A binder for this site on the putative pre-16S rRNA nuclease of Shouchella clausii faces a mixed chemical surface, where nonpolar helical side chains lie among lysines and aspartates, beside a short strand and a loop tryptophan. Covering it means displacing water from greasy and charged groups alike. All structures here are computed, and each change in binding reflects a model's assessment of the predicted interface rather than a measurement.

Target sequence: MKTIGLDVGTKTIGVAISDAFGWTAQGLPTIQRSEDDPNRDFEALAQLIKENDVQKVVIGYPKNMNGTVGESATRSETFARTLEQQCNVQTVLWDERLTTAAAQRVLIDADVSRKKRKKAVDKMAAVFILQGYLDRQSHTLT

Starting minibinder, 79 residues: QSFADGLSGEELIQEAKLLYSMLNNPDFREILKDDPKVKKKLLEIAQKVVKLLENKEISSPPAKKLLREMKKLLKKFNQ

In silico complex, binder last:
């Protein structure tokens, strides 16, 4: 049983999936959102959910710097509601800022340029969303 | 003065998972493909985390699997 993580944007949905034990996240191909038929996005996700026996989908919940809810967070809330209804899954809204900050620290320590750090964070947003959730849920390995 | 020297066993495991998720990601590797100095530093950070975890007497099968998979990944990444 695996968990899916999503980074819902206006034109794309970043996708990540857990291993069977729920301890690491890895990226899957980005979904290009359909302008013509929004149901195609949910059909693609429904197929992934079915193929991987997914019970829970974690969706990024980006707040503004001051903690307020903006358009991106509202989009994620709306997407989560529709996904629950159409695919019969549980969703969790998740704030990835701590995991993203941890990833940034590693990249800075490795002397990754600011431009490349932004690219990495943007490309891996779904992975960081899911990994942060998994870390909260897992027992320690020691 | 090392990045990982002050981390607890739990913090080291979280760091290893994060490093694994990043280094195992093809998009991440593509972003860094032209930067061998950064690749070397990331390998050094990851190798240190693996060594520190080995020194923590971790016996759980999942932790041993994580270390084994990380070592495989580090060999692949260094090619």

Each trial edits the working design, the best binder so far.

## Trial 1

Ser21Asp/Lys41Arg/Ser60His alters two polar contacts: binder Ser21 hydrogen-bonds to target Gln131 and the Ala25 backbone, and Lys41 forms a salt bridge with target Asp111. Ser60 only grazes target Leu141. Predicted affinity is far lower, and the starting design stays. Both hydrogen bonds and the salt bridge disappear, probably leaving polar groups without adequate partners.

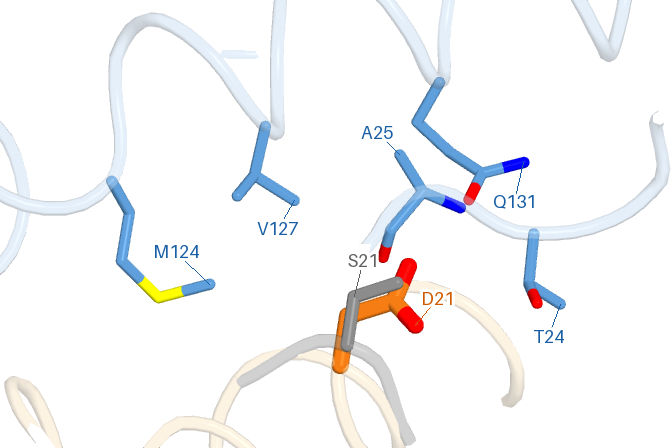
Ser21Asp near target Ala25 and Gln131, with the old side chain gray, the new one orange and target residues blue. Only one of the repeated predictions is pictured each time, with dashes for its possible hydrogen bonds; the discussion ignores those that don't recur across predictions.

## Trial 2

Ile13Asn/Leu66Ala replaces side chains resting on target Leu141 and Trp23, respectively. The pair is dropped, as predicted affinity is lower. Ala66 still meets Trp23, but Asn13 scarcely reaches the target and binder Pro62 loses its Trp23 contact, suggesting poorer nonpolar coverage.

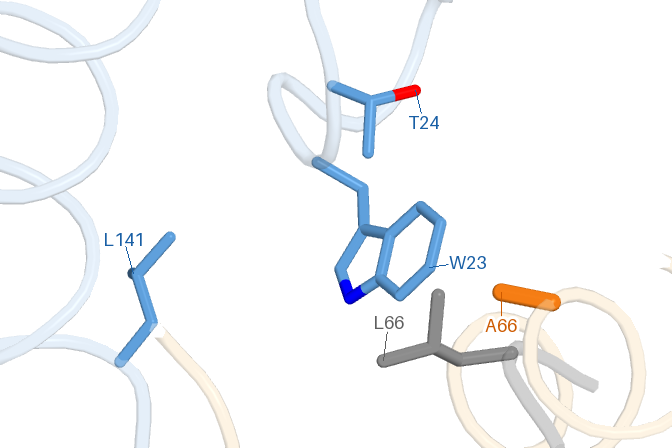
Leu66Ala beside target Trp23, Thr24 and Leu141.

## Trial 3

Gln1Ser/Phe3Trp changes the binder's N-terminus, where Gln1 has no stable partner and Phe3 brushes target Val106 and Asp109. Predicted affinity is higher, and this becomes the working design. Trp3 lies against target Arg105 and Val106 and hydrogen-bonds to Asp109, which Ser1 only skims. The indole, larger than a phenyl ring and carrying an NH donor, is a plausible cause, though the edits are not separated.

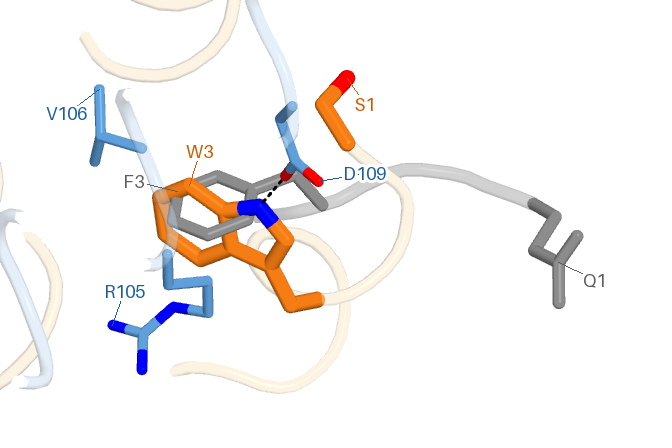
Gln1Ser/Phe3Trp near target Arg105, Val106 and Asp109, with the old binder overlaid on the new pose.

## Trial 4

In Leu18Ile/Lys41Glu, the leucine originally covers target Ala102, Ala103 and Phe128, while the lysine pairs with target Asp111. The variant has lower predicted affinity and is set aside. Ile18 keeps only Ala103, and Glu41 loses the salt bridge. A poorly fitting β-branched side chain and repulsion from Asp111 could both contribute.

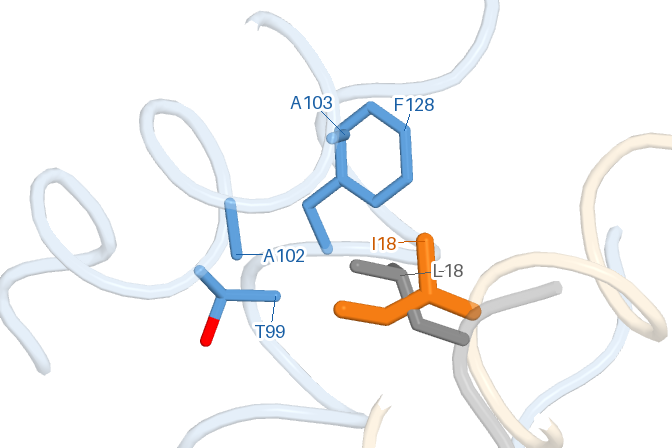
Leu18Ile among target Ala102, Ala103 and Phe128.

## Trial 5

Ser1Glu/Trp3Tyr/Phe28Glu revisits the two residues near target Asp109 and replaces a ring seated on target Leu107, Ala120 and Met124. Predicted affinity is much lower, and nothing is kept. The binder cannot be placed reliably, so its new contacts are unknown, but burying a carboxylate in that nonpolar patch would probably be costly.

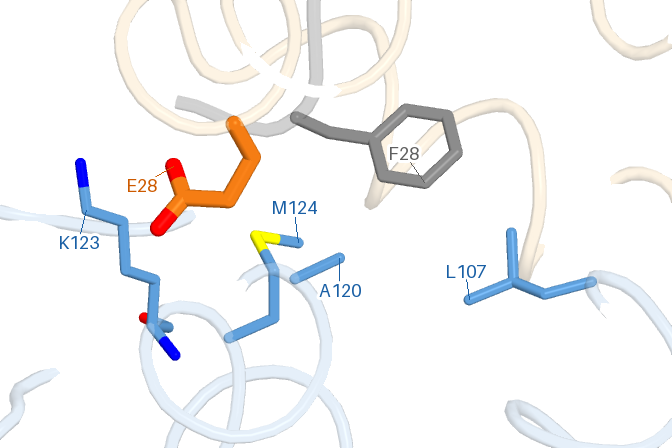
Phe28Glu with target Leu107, Ala120 and Met124.

## Trial 6

Gln14Phe/Asn24Arg/Leu32Val exchanges a glutamine against target Asp135, an asparagine just reaching target Gln26 and a leucine against target Val112. With higher predicted affinity, all three edits enter the working design. Phe14 retains Asp135 and adds target Thr99. Arg24 leans on Gln26 and hydrogen-bonds to target Thr24 and the Ala25 backbone, while Val32 has no lasting contact. The broad ring and long arginine may together outweigh the lost leucine contact.

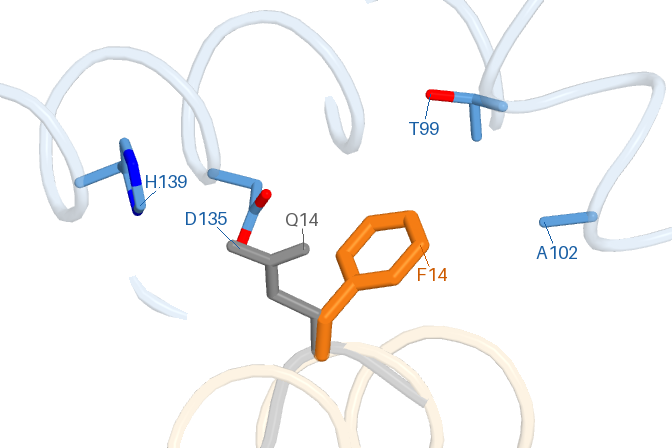
Gln14Phe near target Thr99 and Asp135.

## Trial 7

Glu10Asp/Asn55Asp/Ile58Val involves one residue that grazes target Thr142, Glu10, and two without steady contacts. Predicted affinity is about the same, so the working design stands. Asp10 brushes target His139 and the others remain unengaged, consistent with peripheral roles.

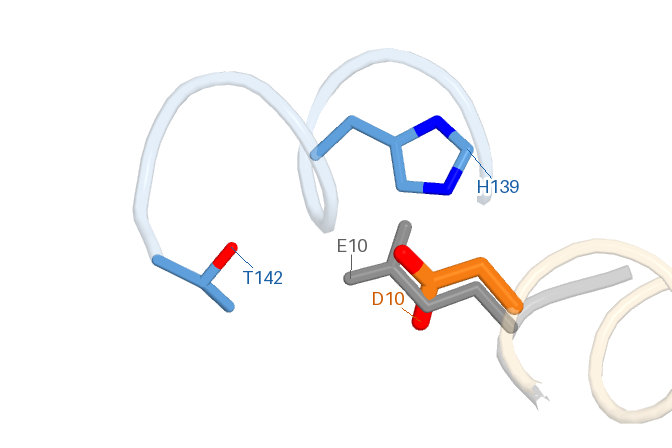
Glu10Asp near target His139 and Thr142.

## Trial 8

Arg24Ser/Ile31Asp/Leu42Ile replaces the hydrogen-bonding arginine, an isoleucine against target Lys116, Lys119 and Ala120, and a leucine on target Ala110. Predicted affinity comes out lower, and the edits are discarded. Ser24 loses the hydrogen bonds, Ile42 keeps Ala110, and Asp31 forms a salt bridge with target Lys123. That ion pair apparently cannot repay the lost packing and bonding.

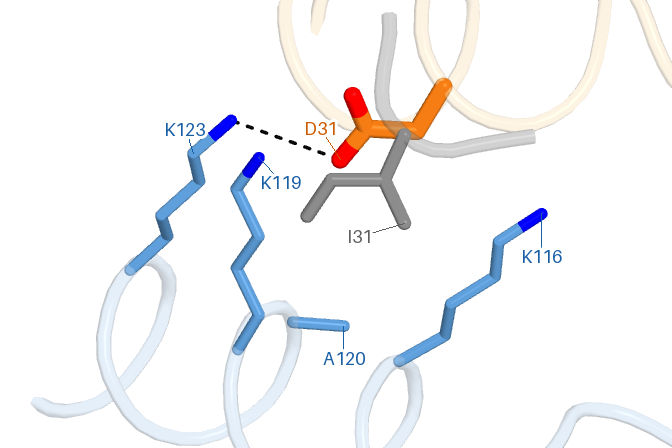
Ile31Asp among target Lys116, Lys119, Ala120 and Lys123.

## Trial 9

Glu15Leu/Pro62Arg changes a glutamate loosely touching target Ala102, Arg105 and Val106, and a proline on target Trp23. Predicted affinity hardly moves, and neither edit is retained. Leu15 only skims Val106, while Arg62 preserves the Trp23 contact, perhaps because arginine also lies readily against aromatic rings.

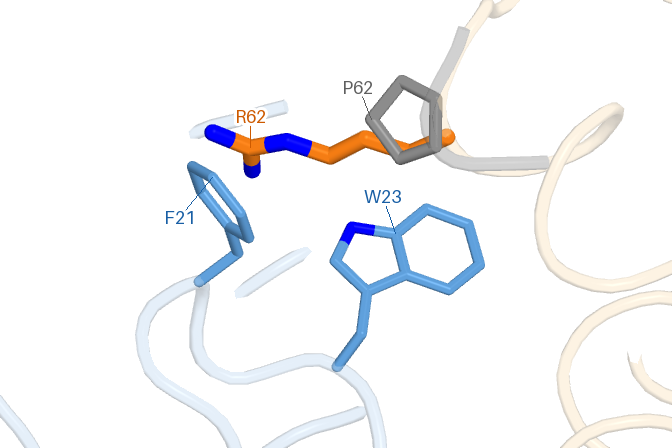
Pro62Arg beside target Phe21 and Trp23.

## Trial 10

Glu10Asp/Leu42Met/Pro62Arg combines two earlier edits, near target Thr142 and Trp23, with replacement of the leucine on target Ala110. Similar predicted affinity leaves the working design in place. The flexible Met42 keeps Ala110 and reaches target Val106, without evident benefit.

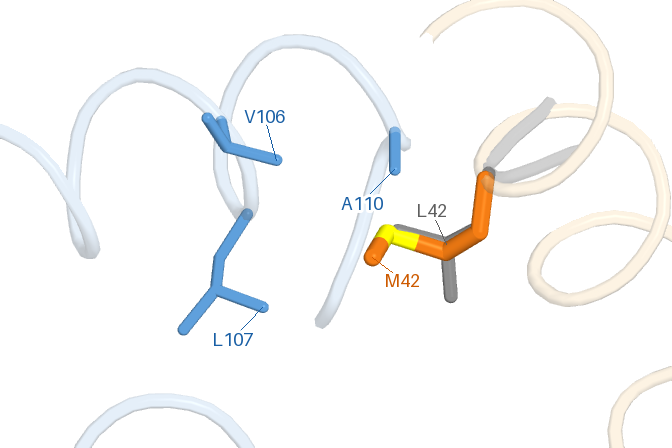
Leu42Met near target Val106, Leu107 and Ala110.

## Trial 11

Ser21Trp/Met22Phe/Ala63Thr enlarges the serine bonded to target Ala25 and Gln131, the methionine among target Val106, Leu107, Met124 and Phe128, and an alanine grazing target Trp23. Predicted affinity is far lower, so none is adopted. Trp21 trades its hydrogen bonds for contact with target Met124 and Val127, Phe22 keeps only Val106 and Leu107, and Thr63 is unengaged. Binder Arg24 also loses its bond to target Thr24. Rigid rings probably fit this central region poorly.

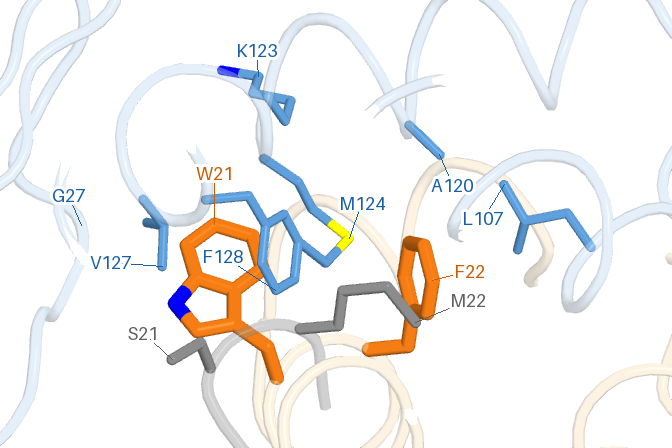
Ser21Trp/Met22Phe with target Leu107, Met124, Val127 and Phe128.

## Trial 12

Glu15Asp/Phe28Glu shortens a marginal glutamate and again replaces the ring on target Leu107, Ala120 and Met124. Much lower predicted affinity rules the pair out. No dependable binding arrangement emerges, as in trial 5, which makes the shared Phe28Glu the likeliest cause.

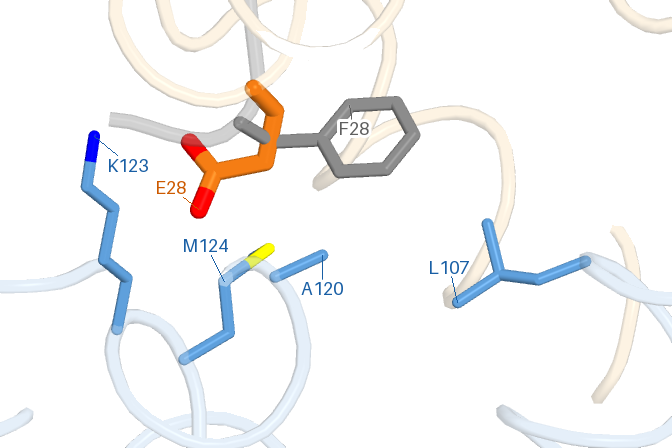
Phe28Glu near target Leu107, Ala120, Lys123 and Met124.

## Trial 13

Ser1Lys/Lys17Glu/Lys41Ala alters the serine near target Asp109 and the lysines contacting target Trp23 and Asp111. Predicted affinity is sharply lower, and the working design remains. Lys1 finds no partner, Glu17 hydrogen-bonds to target His139, and Ala41 keeps only target Ala110. Binder Ser21 loses both hydrogen bonds and Arg24 loses one, suggesting that the charge changes shift the whole binder.

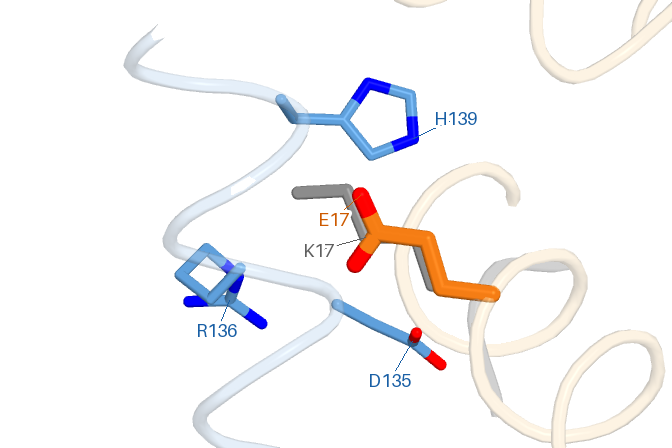
Lys17Glu near target Asp135, Arg136 and His139, with the old binder overlaid on the new pose.

## Trial 14

In Ile31Trp/Pro62Ile, the original isoleucine nestles against target Lys116, Lys119 and Ala120, and the proline against target Trp23. The result is far lower predicted affinity, and both edits are dropped. Trp31 gains target Val112 but loses Lys119 and a backbone hydrogen bond to Lys116, while binder Phe28 parts from Ala120. The indole may be too bulky, although Ile62 also retains little contact with Trp23.

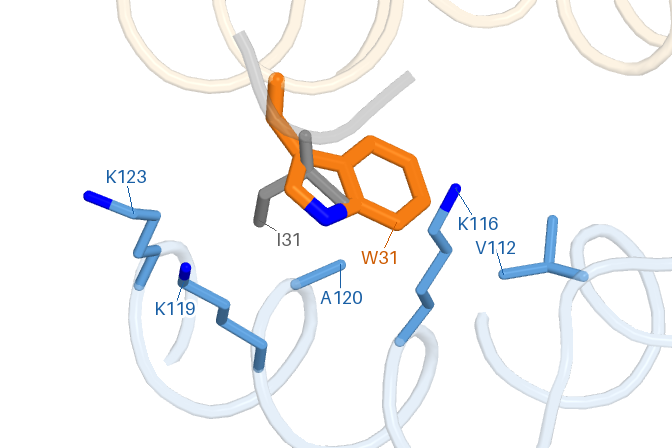
Ile31Trp among target Val112, Lys116, Lys119 and Ala120.

## Trial 15

Asn55Asp/Pro62Arg changes a noncontacting asparagine and the proline on target Trp23. Predicted affinity is essentially unchanged, and the pair is not kept. Asp55 stays free and Arg62 rests on Trp23, apparently preserving the interface.

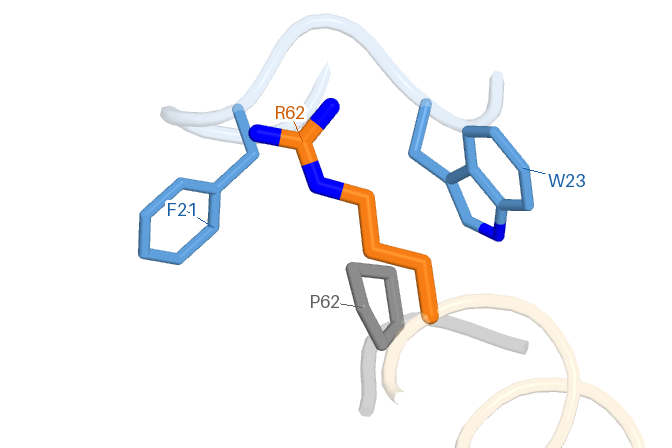
Pro62Arg with target Phe21 and Trp23.

## Trial 16

Glu10Lys/Arg24Tyr/Asp27Glu replaces the glutamate near target Thr142, the arginine bonded to target Thr24 and Ala25, and an aspartate against target Lys123. The working design stays, since predicted affinity is comparable. Lys10 meets target His139, Glu27 keeps Lys123, and Tyr24 merely brushes target Gln26. The arginine's hydrogen bonds may therefore be dispensable, unless the other edits compensate.

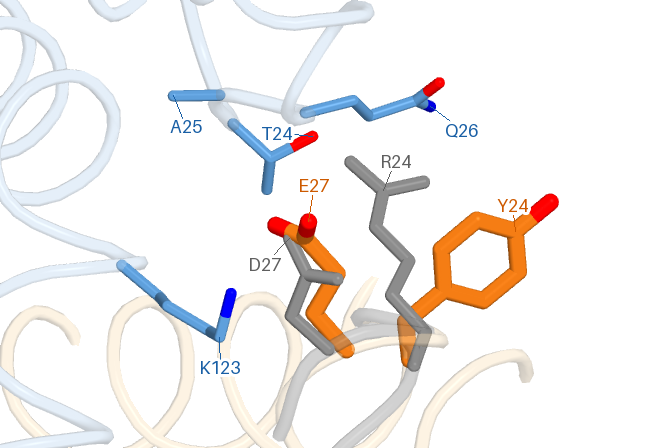
Arg24Tyr/Asp27Glu near target Thr24, Ala25, Gln26 and Lys123.

## Trial 17

Glu10Asp/Pro62Arg pairs the edits near target Thr142 and Trp23. Predicted affinity stays roughly level, and neither is carried forward. Asp10 skims target His139 and Leu141, and Arg62 touches target Phe21 as well as Trp23, contacts that seem to add little.

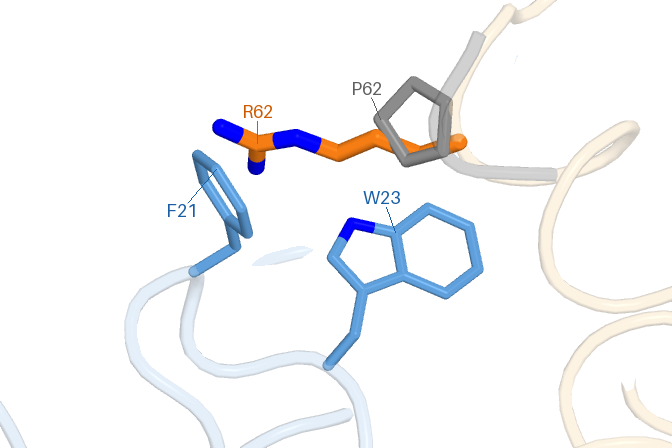
Pro62Arg alongside target Phe21 and Trp23.

## Trial 18

Glu15Asp/Leu42Tyr/Ala63Met changes the marginal glutamate, the leucine on target Ala110 and the alanine near target Trp23. Predicted affinity is lower, and the variant is set aside. Asp15 disengages, Met63 meets Trp23, and Tyr42 exchanges Ala110 for target Val106. Binder Phe28 loses target Ala120, hinting that the tyrosine disturbs neighboring packing.

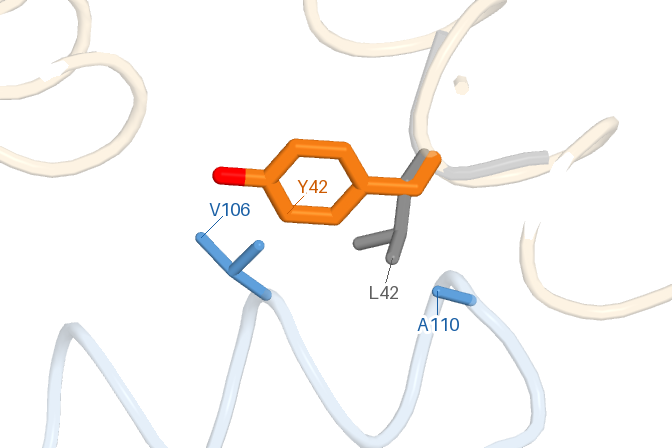
Leu42Tyr near target Val106 and Ala110.

## The resulting design

The best design is that of trial 6, which carries Gln1Ser/Phe3Trp/Gln14Phe/Asn24Arg/Leu32Val and has higher predicted affinity than the start.

Final sequence: SSWADGLSGEELIFEAKLLYSMLRNPDFREIVKDDPKVKKKLLEIAQKVVKLLENKEISSPPAKKLLREMKKLLKKFNQ

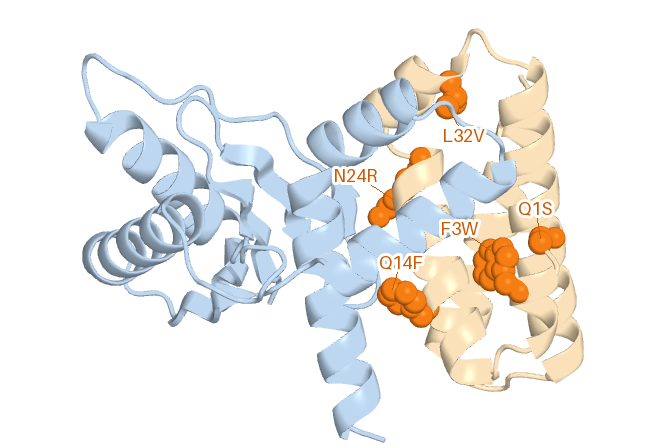
The final complex, with the target pale blue, the binder pale orange and side chains that differ from the start as orange spheres.

Because the edits come in groups, preferences at single positions remain inferences. The predictions favor a nonpolar center of binder Leu18, Met22, Phe28 and Ile31 against the target helices. Around it, they favor a small hydrogen-bonding Ser21 facing target Ala25 and Gln131, Lys41 paired with target Asp111, and Lys17 beside target Trp23. Gains accompany aromatic residues at binder positions 3 and 14, with less certain support for Arg24. Position 42 accepts leucine or methionine, and position 62 proline or arginine.

The predictions disfavor acidic residues at binder positions 17, 21, 28, 31 and 41, and new aromatic bulk at 21, 22, 31 and 42, even where the replacement makes a contact of its own.